# Mutating a minibinder against an archaeal peroxiredoxin

The target was a thioredoxin-dependent peroxiredoxin from Archaea.

Target sequence: MASLLAPGTVAPDFTARDQDGNPVRLEDLRGRPVVLYFYPADDTPGCTREACAFRDRIEAFRSAGALVFGVSTQDEASHREFRDKYALNFPLLADPTKELSRRYNALGLLGVAKRVTYVIGPEGTIRAAFQKVDPKAHEREALRAVAAIQGGTP

Starting binder: QRERERERKRIQRKMKFFREAAINFYENIKALRRERRQRGESEEAERELEEEIKEEMFAAFELFIALVELILRMQ

In silico complex, binder last:
Amino acid sequence: MASLLAPGTVAPDFTARDQDGNPVRLEDLRGRPVVLYFYPADDTPGCTREACAFRDRIEAFRSAGALVFGVSTQDEASHREFRDKYALNFPLLADPTKELSRRYNALGLLGVAKRVTYVIGPEGTIRAAFQKVDPKAHEREALRAVAAIQGGTP
Amino acid sequence: QRERERERKRIQRKMKFFREAAINFYENIKALRRERRQRGESEEAERELEEEIKEEMFAAFELFIALVELILRMQ
């Protein structure tokens, strides 16, 4: 099992569909910081707390020019139910083939995504990568990393 | 009635997801240990695997709790 992609690495490209079937391609997001957080499963206690933390702070990310995406290996329908149940306000990307998770070294021994967060700079390189047990730490650390990018001009 | 059937289907889907995750966990650990043994793995490589197993056990526990909560709701 490989370690997290290191800061400075070119972020692997991907195309994935969100909970509503809309395609999201990383290359189309150049010019903005991207928070790409992986999580094991929709609607578990920890994953819900993590998603709600990002939801509650989404305006801070938007003010910094950043986009936020959640990724798990469940399908679009599961993500739609999760989004609706907790009024989530950012896209959830479906990764049922596990390819996106695998490219980011975020596929765990359970065959689902690990709790890993990447912050990708506007230029398409990894600026921060972290794996924390505490679900709420991911939102705080992601916002800190996004703020650091903004300090150097997005 | 339709609500009960939707909830039952949600529980079935989550049970399948958890079952697949548990099978993956067992099979992936077996495969990694076999591969590392064949490559003459170091003590550091074995320690890394043990730490990853610990981290993944936490995620597995959360999946189990979510499943139990759904099952109890049926009652």
């Amino acid at each position: 099992m490989a370690s997290l992609l290191a800061p400075g690495t070119v972020a692997p490209d991907f195309t994935a569909r969100d909970q509503d079937g809309n395609p999201v391609r990383l290359e189309d997001l150049r010019g903005r910081p991207v928070v790409l957080y992986f999580y094991p499963a929709d609607d578990t206690p920890g994953c819900t707390r993590e998603a709600c933390a990002f939801r509650d702070r989404i305006e801070a990310f938007r003010s910094a020019g950043a986009l936020v995406f959640g990724v798990s290996t469940q399908d679009e329908a599961s993500h739609r139910e999760f989004r609706d149940k907790y009024a989530l306000n950012f896209p959830l990307l479906a990764d049922p083939t596990k390819e996106l998770s695998r490219r980011y070294n975020a596929l765990g021994l359970l065959g689902v995504a690990k709790r890993v967060t990447y912050v990708i700079g506007p230029e398409g390189t990894i600026r921060a990568a972290f794996q924390k047990v505490d679900p709420k730490a991911h939102e705080r650390e992601a916002l800190r990393a996004v703020a650091a990018i903004q300090g150097g001009t997005p | 009635q339709r609500e009960r059937e939707r909830e039952r289907k949600r529980i079935q889907r989550k049970m399948k997801f958890f079952r697949e995750a548990a099978i993956n966990f067992y099979e992936n650990i077996k495969a990694l240990r076999r591969e590392r043994r064949q490559r003459g793995e170091s003590e550091e490589a074995e320690r890394e695997l043990e730490e990853e197993i610990k981290e993944e056990m936490f995620a597995a526990f959360e999946l189990f709790i979510a499943l139990v909560e759904l099952i109890l709701r049926m009652q």

Nothing here was measured; every structure and every effect on binding is a prediction.

## 1. Binder position 62

I'd call Glu62 to Asp a predicted winner for binding, and it became the working design. From the binder's second helix, glutamate had made a salt bridge with target Arg115 and a hydrogen bond to the backbone of Gly46. Aspartate kept both, hydrogen-bonded to Thr44, and nestled against Thr44 and Pro45. The shorter acid probably fitted better at the start of this target helix, where backbone NH groups welcome negative charge. Elsewhere, binder Lys14 gained a salt bridge with target Asp43.

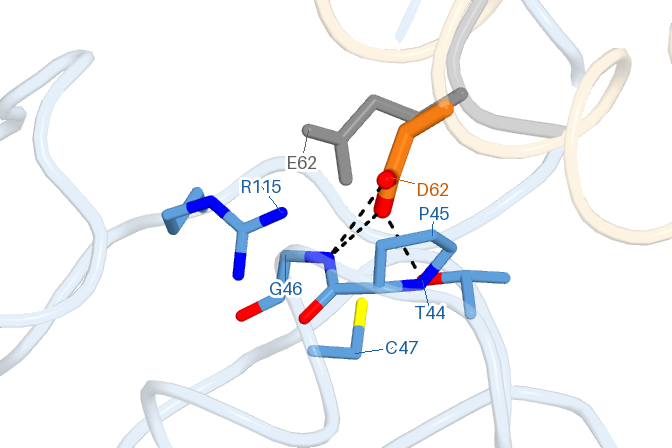
Glu62 to Asp beside target Thr44, Pro45, Gly46, Cys47 and Arg115, with the old side chain gray, the new one orange and target residues blue. Throughout, dashed lines are the polar contacts of just the one model drawn; a bond that most other predictions lack is treated as absent in the text.

## 2. Binder positions 36, 52, 55 and 56

With Arg36 to Asn, Glu52 to Ile, Glu55 to Leu and Glu56 to Arg, the binder was predicted to hold the target far less firmly. No reliable pose emerged, so we have only the old contacts to go on. Glu56 had hydrogen-bonded to the backbone of target Leu109 and Leu110, close to Lys114, and Glu55 to target Gln131. Removing these acids and putting arginine near a lysine may have undone that patch.

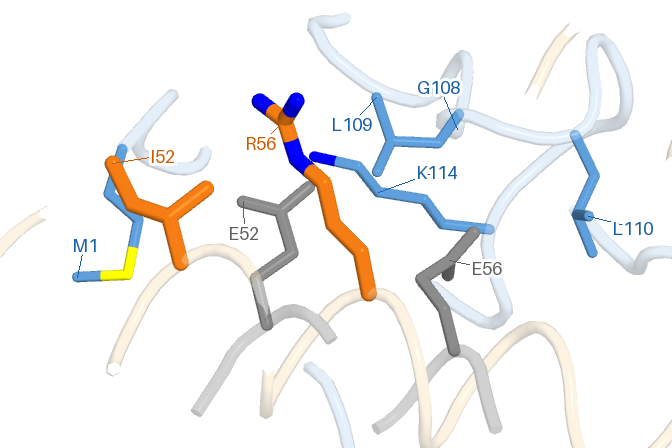
Glu56 to Arg and Glu52 to Ile, with target Met1, Gly108, Leu109, Leu110 and Lys114.

## 3. Binder positions 13, 25, 52 and 55

Next came Arg13 to Glu, Phe25 to Glu, Glu52 to Ile and Glu55 to Met, and the computed verdict was destabilizing for binding. Phe25, on the first helix, had rested on target Leu109 and Leu110. Glutamate kept the backbone hydrogen bond but lost the packing on Leu109, and a charge plausibly suited this greasy loop poorly. Ile52 only grazed Leu109, while Met55 traded its hydrogen bond for packing on target Gln131 and Val133.

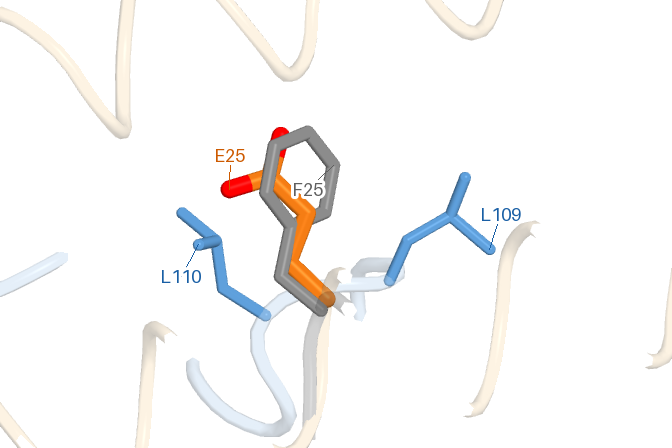
Phe25 to Glu beside target Leu109 and Leu110.

## 4. Binder position 59

The Ala59 to Asn mutant probably bound about as well as the working design, by prediction. Both side chains leaned on target Pro40, and the amide found no hydrogen-bond partner on the target. There seemed to be room for it, but no reward, so alanine stayed.

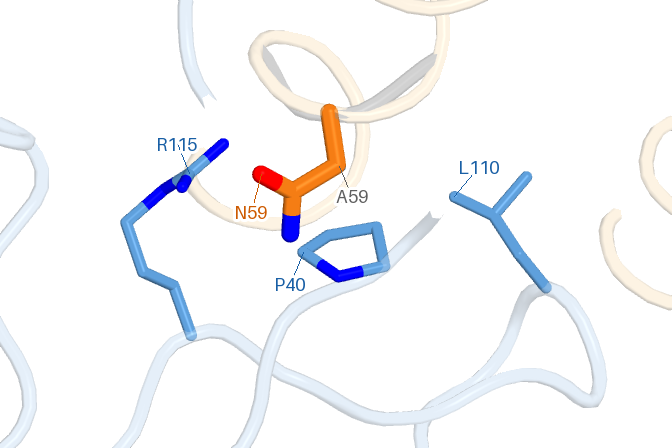
Ala59 to Asn, with target Pro40, Leu110 and Arg115.

## 5. Binder positions 17, 48, 63 and 72

Following Phe17 to Tyr, Glu48 to Ala, Leu63 to Met and Leu72 to Ala, the target was expected to be bound better, and all four mutations entered the working design. Tyr17 kept the ring's packing on target Ala41, Gln74 and Val112, and added hydrogen bonds to Thr73 and the Pro40 backbone, as its hydroxyl allows. Met63 reached target Pro40 as well as Ala41. Ala48 just brushed target Met1, and position 72 had no lasting contact before or after. Tyrosine and methionine are the likelier contributors, though neither was tested alone.

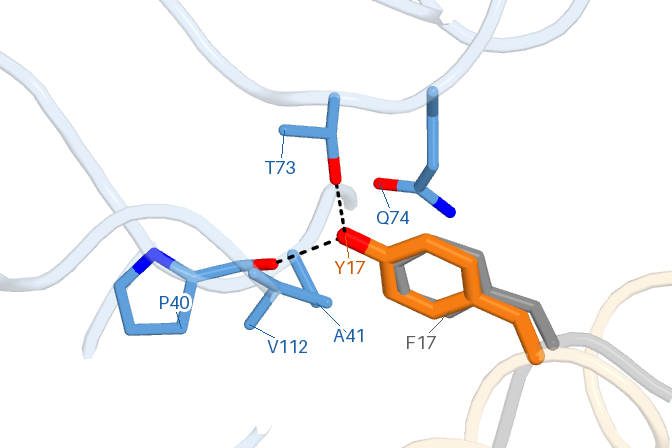
Phe17 to Tyr among target Pro40, Ala41, Thr73, Gln74 and Val112.

## 6. Binder positions 17, 21, 25 and 58

I'd call Tyr17 to Ser, Ala21 to Val, Phe25 to Trp and Phe58 to Ile a heavy predicted loser. The model could not place this binder with confidence. Serine is too short to fill the tyrosine's site, and valine and tryptophan may have crowded target Leu110, where Ala21 and Phe25 had sat. Phe58 had covered target Val133, so any of the four could have mattered.

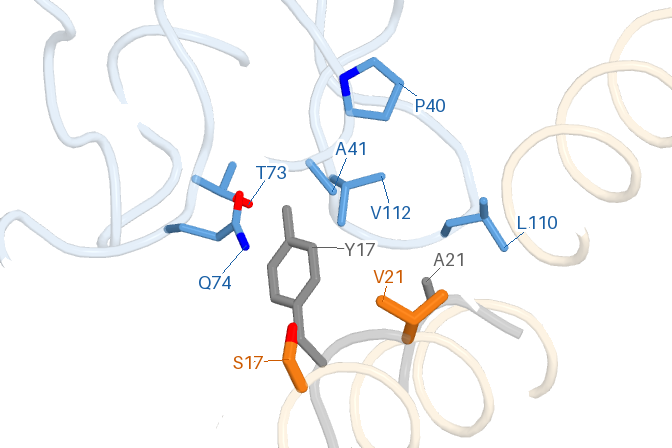
Tyr17 to Ser and Ala21 to Val, with target Pro40, Ala41, Thr73, Gln74, Leu110 and Val112.

## 7. Binder position 10

With Arg10 to Gln, the modelled binder held the target about as firmly. Arginine had lain against target Glu81; glutamine did too, adding a hydrogen bond, while binder Lys14 lost its salt bridge to that glutamate. Positive charge seemed optional at position 10, and the mutation was not kept.

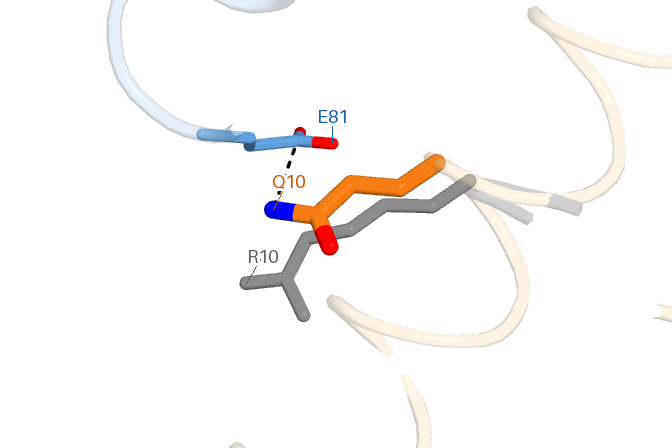
Arg10 to Gln beside target Glu81.

## 8. Binder positions 32, 52, 62 and 66

For Leu32 to Ile, Glu52 to Ile, Asp62 to Val and Ala66 to Gly, the predicted verdict was strongly destabilizing. Asp62 had bonded to target Thr44, the Gly46 and Cys47 backbone, and Arg115; valine, with no polar side-chain atoms, lost all of this. Ile52 gave up a salt bridge with target Lys114, and Gly66 no longer rested on Thr44. I suspect the missing aspartate most, but it did not change alone.

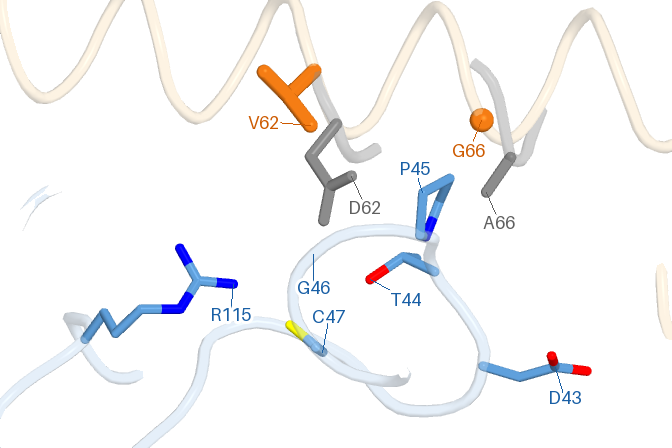
Asp62 to Val and Ala66 to Gly, with target Asp43, Thr44, Pro45, Gly46, Cys47 and Arg115.

## 9. Binder positions 10, 56, 59 and 62

The mutant with Arg10 to Val, Glu56 to His, Ala59 to Met and Asp62 to Arg was computed to bind far worse. Arg62 abandoned the aspartate's hydrogen bonds and set a positive charge beside target Arg115, presumably turning attraction into repulsion. His56 kept the bond to the target's Leu109 backbone but lost the one to Leu110. Met59 added packing on Leu110, which evidently could not compensate.

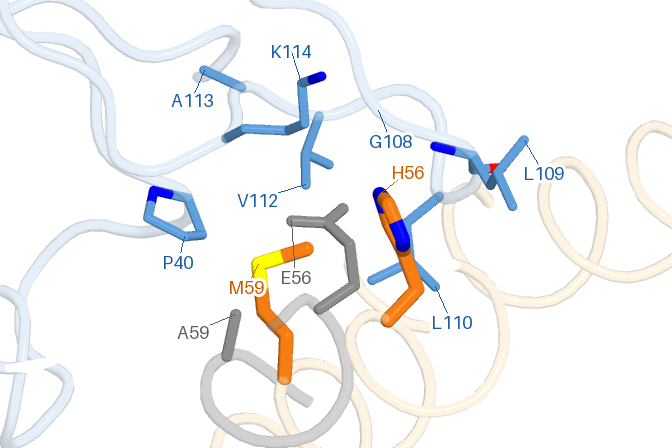
Glu56 to His and Ala59 to Met, with target Pro40, Gly108, Leu109, Leu110, Val112 and Lys114.

## 10. Binder position 6

Following Arg6 to Leu, the target was expected to be bound about as well as before. Neither residue, near the start of the first helix, made lasting contact with the target, which likely explains the indifference. The working design stood.

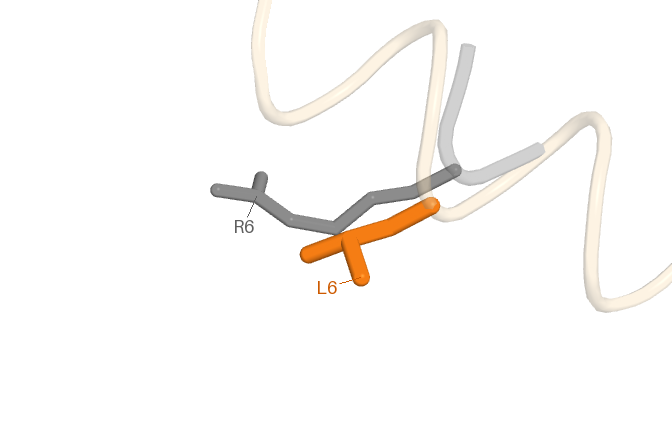
Arg6 to Leu, with no target residue close enough to draw.

## 11. Binder positions 36, 48, 52 and 56

I'd call Arg36 to His, Ala48 to Asp, Glu52 to Leu and Glu56 to Met a loser by a wide predicted margin. Leu52 and Met56 still lay against the target's Leu109 loop. Gone, however, were Glu52's salt bridge with target Lys114 and Glu56's hydrogen bonds to the loop backbone. A loop can look greasy and, it seems, still need polar partners.

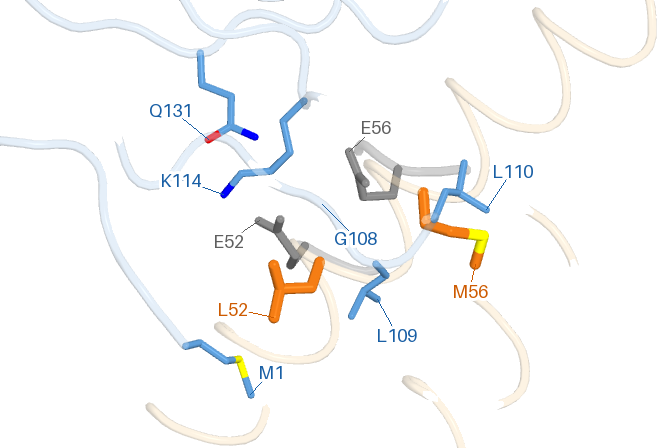
Glu56 to Met and Glu52 to Leu, with target Met1, Gly108, Leu109, Leu110, Lys114 and Gln131.

## 12. Binder positions 10, 14, 28 and 55

With Arg10 to Lys, Lys14 to Arg, Asn28 to Asp and Glu55 to Gln, the modelled binder held the target much less firmly. Asn28 had hydrogen-bonded to the backbone of target Leu109. Aspartate lost that bond, perhaps because it lacks the amide's donor group. Arg14 kept the salt bridge with target Asp43 but not Glu81, and Gln55 still bonded to target Gln131. These modest changes only partly explain so large a drop.

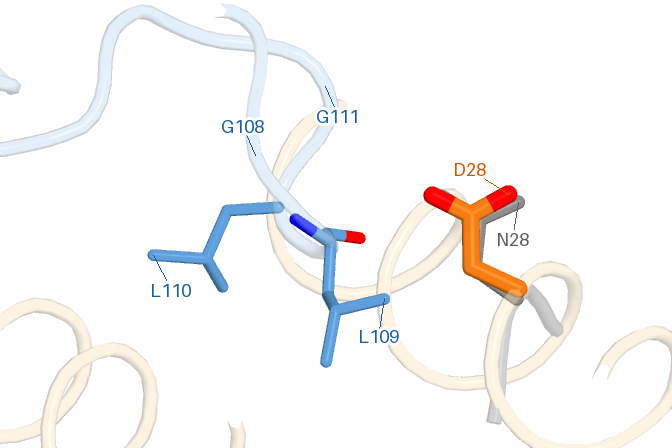
Asn28 to Asp beside target Gly108, Leu109, Leu110 and Gly111.

## 13. Binder positions 24, 58, 62 and 63

For Asn24 to Glu, Phe58 to Leu, Asp62 to Tyr and Met63 to Ile, the computed verdict was sharply destabilizing. Tyr62 merely leaned on target Pro45, without the aspartate's polar network. Glu24 lost asparagine's hydrogen bond to the target's Leu110 backbone, Leu58 let go of target Val133, and Ile63 of Pro40. Each mutation gave something up, so the blame may be shared.

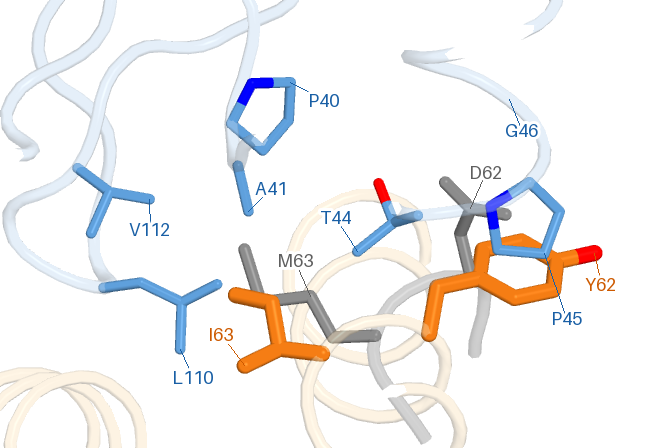
Asp62 to Tyr and Met63 to Ile, with target Pro40, Ala41, Thr44, Pro45, Gly46 and Leu110.

## 14. Binder positions 14, 48, 49 and 56

The mutant with Lys14 to Glu, Ala48 to Leu, Leu49 to Lys and Glu56 to Arg probably bound far worse, according to the prediction. It gave no trustworthy pose. In the old arrangement, Glu14 would have faced the target's acidic Asp43 and Glu81, and Arg56 its basic Lys114. Either charge reversal could have hurt, and Leu49's packing on target Met1 was also at risk.

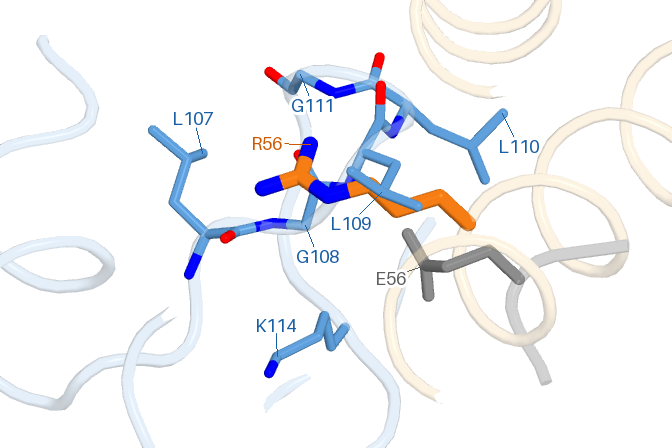
Glu56 to Arg laid onto the working design's pose, with target Leu107 through Gly111 and Lys114.

## 15. Binder position 73

Following Arg73 to Lys, predicted binding stayed about level. Both residues put a positive charge near target Lys85, so any repulsion presumably remained. The working design kept arginine.

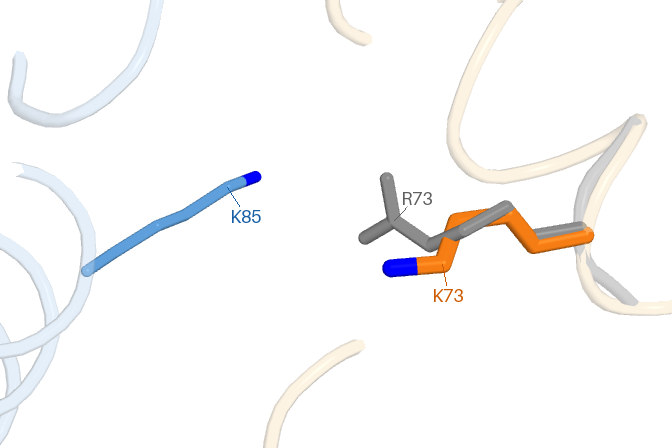
Arg73 to Lys near target Lys85.

## 16. Binder position 66

I'd call Ala66 to Ser neutral for predicted binding, and it was not carried forward. Serine sat against target Thr44 as alanine had, without adding a hydrogen bond. Binder Lys14 lost its salt bridges while binder Arg13 gained one with target Glu81, suggesting that these pairings were somewhat interchangeable.

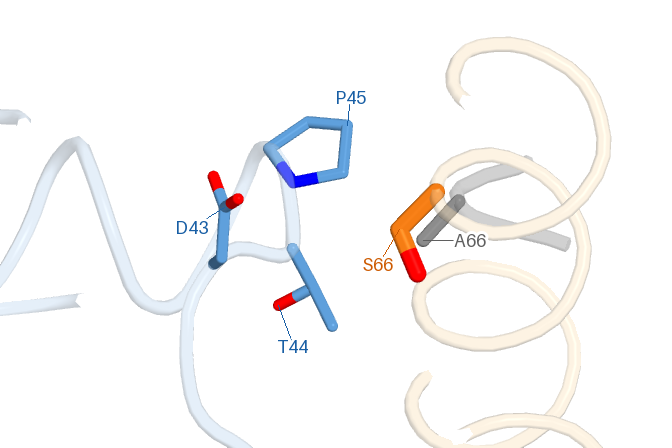
Ala66 to Ser beside target Asp43, Thr44 and Pro45.

## What the target wanted

The best design was mutant 5, carrying Glu62 to Asp, Phe17 to Tyr, Glu48 to Ala, Leu63 to Met and Leu72 to Ala. It had a confidently modelled interface and was predicted to bind better than the starting binder.

Final binder: QRERERERKRIQRKMKYFREAAINFYENIKALRRERRQRGESEEAERALEEEIKEEMFAAFDMFIALVELIARMQ

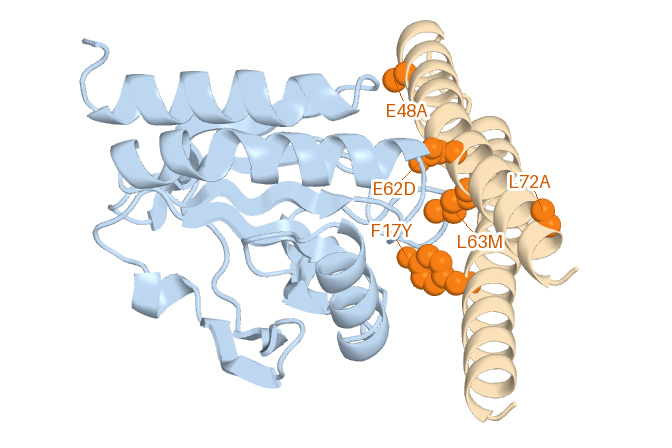
The whole final complex, with the target pale blue, the binder pale orange and side chains that differ from the start as orange spheres.

The predictions favored a short acid at binder position 62, meeting target Thr44, the Gly46 and Cys47 backbone, and Arg115. That was the only gain traced to a single mutation. Less certainly, they favored tyrosine at 17 and methionine at 63, around target Pro40 and Ala41.

At the target's Leu109 and Leu110 loop, they favored keeping a mixture: small Ala21 and aromatic Phe25 for packing, Asn24, Asn28 and Glu56 for backbone hydrogen bonds, and Glu52 facing Lys114. Binder positions 6, 10, 59, 66 and 73 each tolerated a substitution without gain.

Though the evidence came from combined mutations, the predictions argued against stripping the acids from binder positions 52, 56 and 62, shrinking Tyr17, putting charge at 25, or placing like charges opposite target Asp43, Lys114 and Arg115.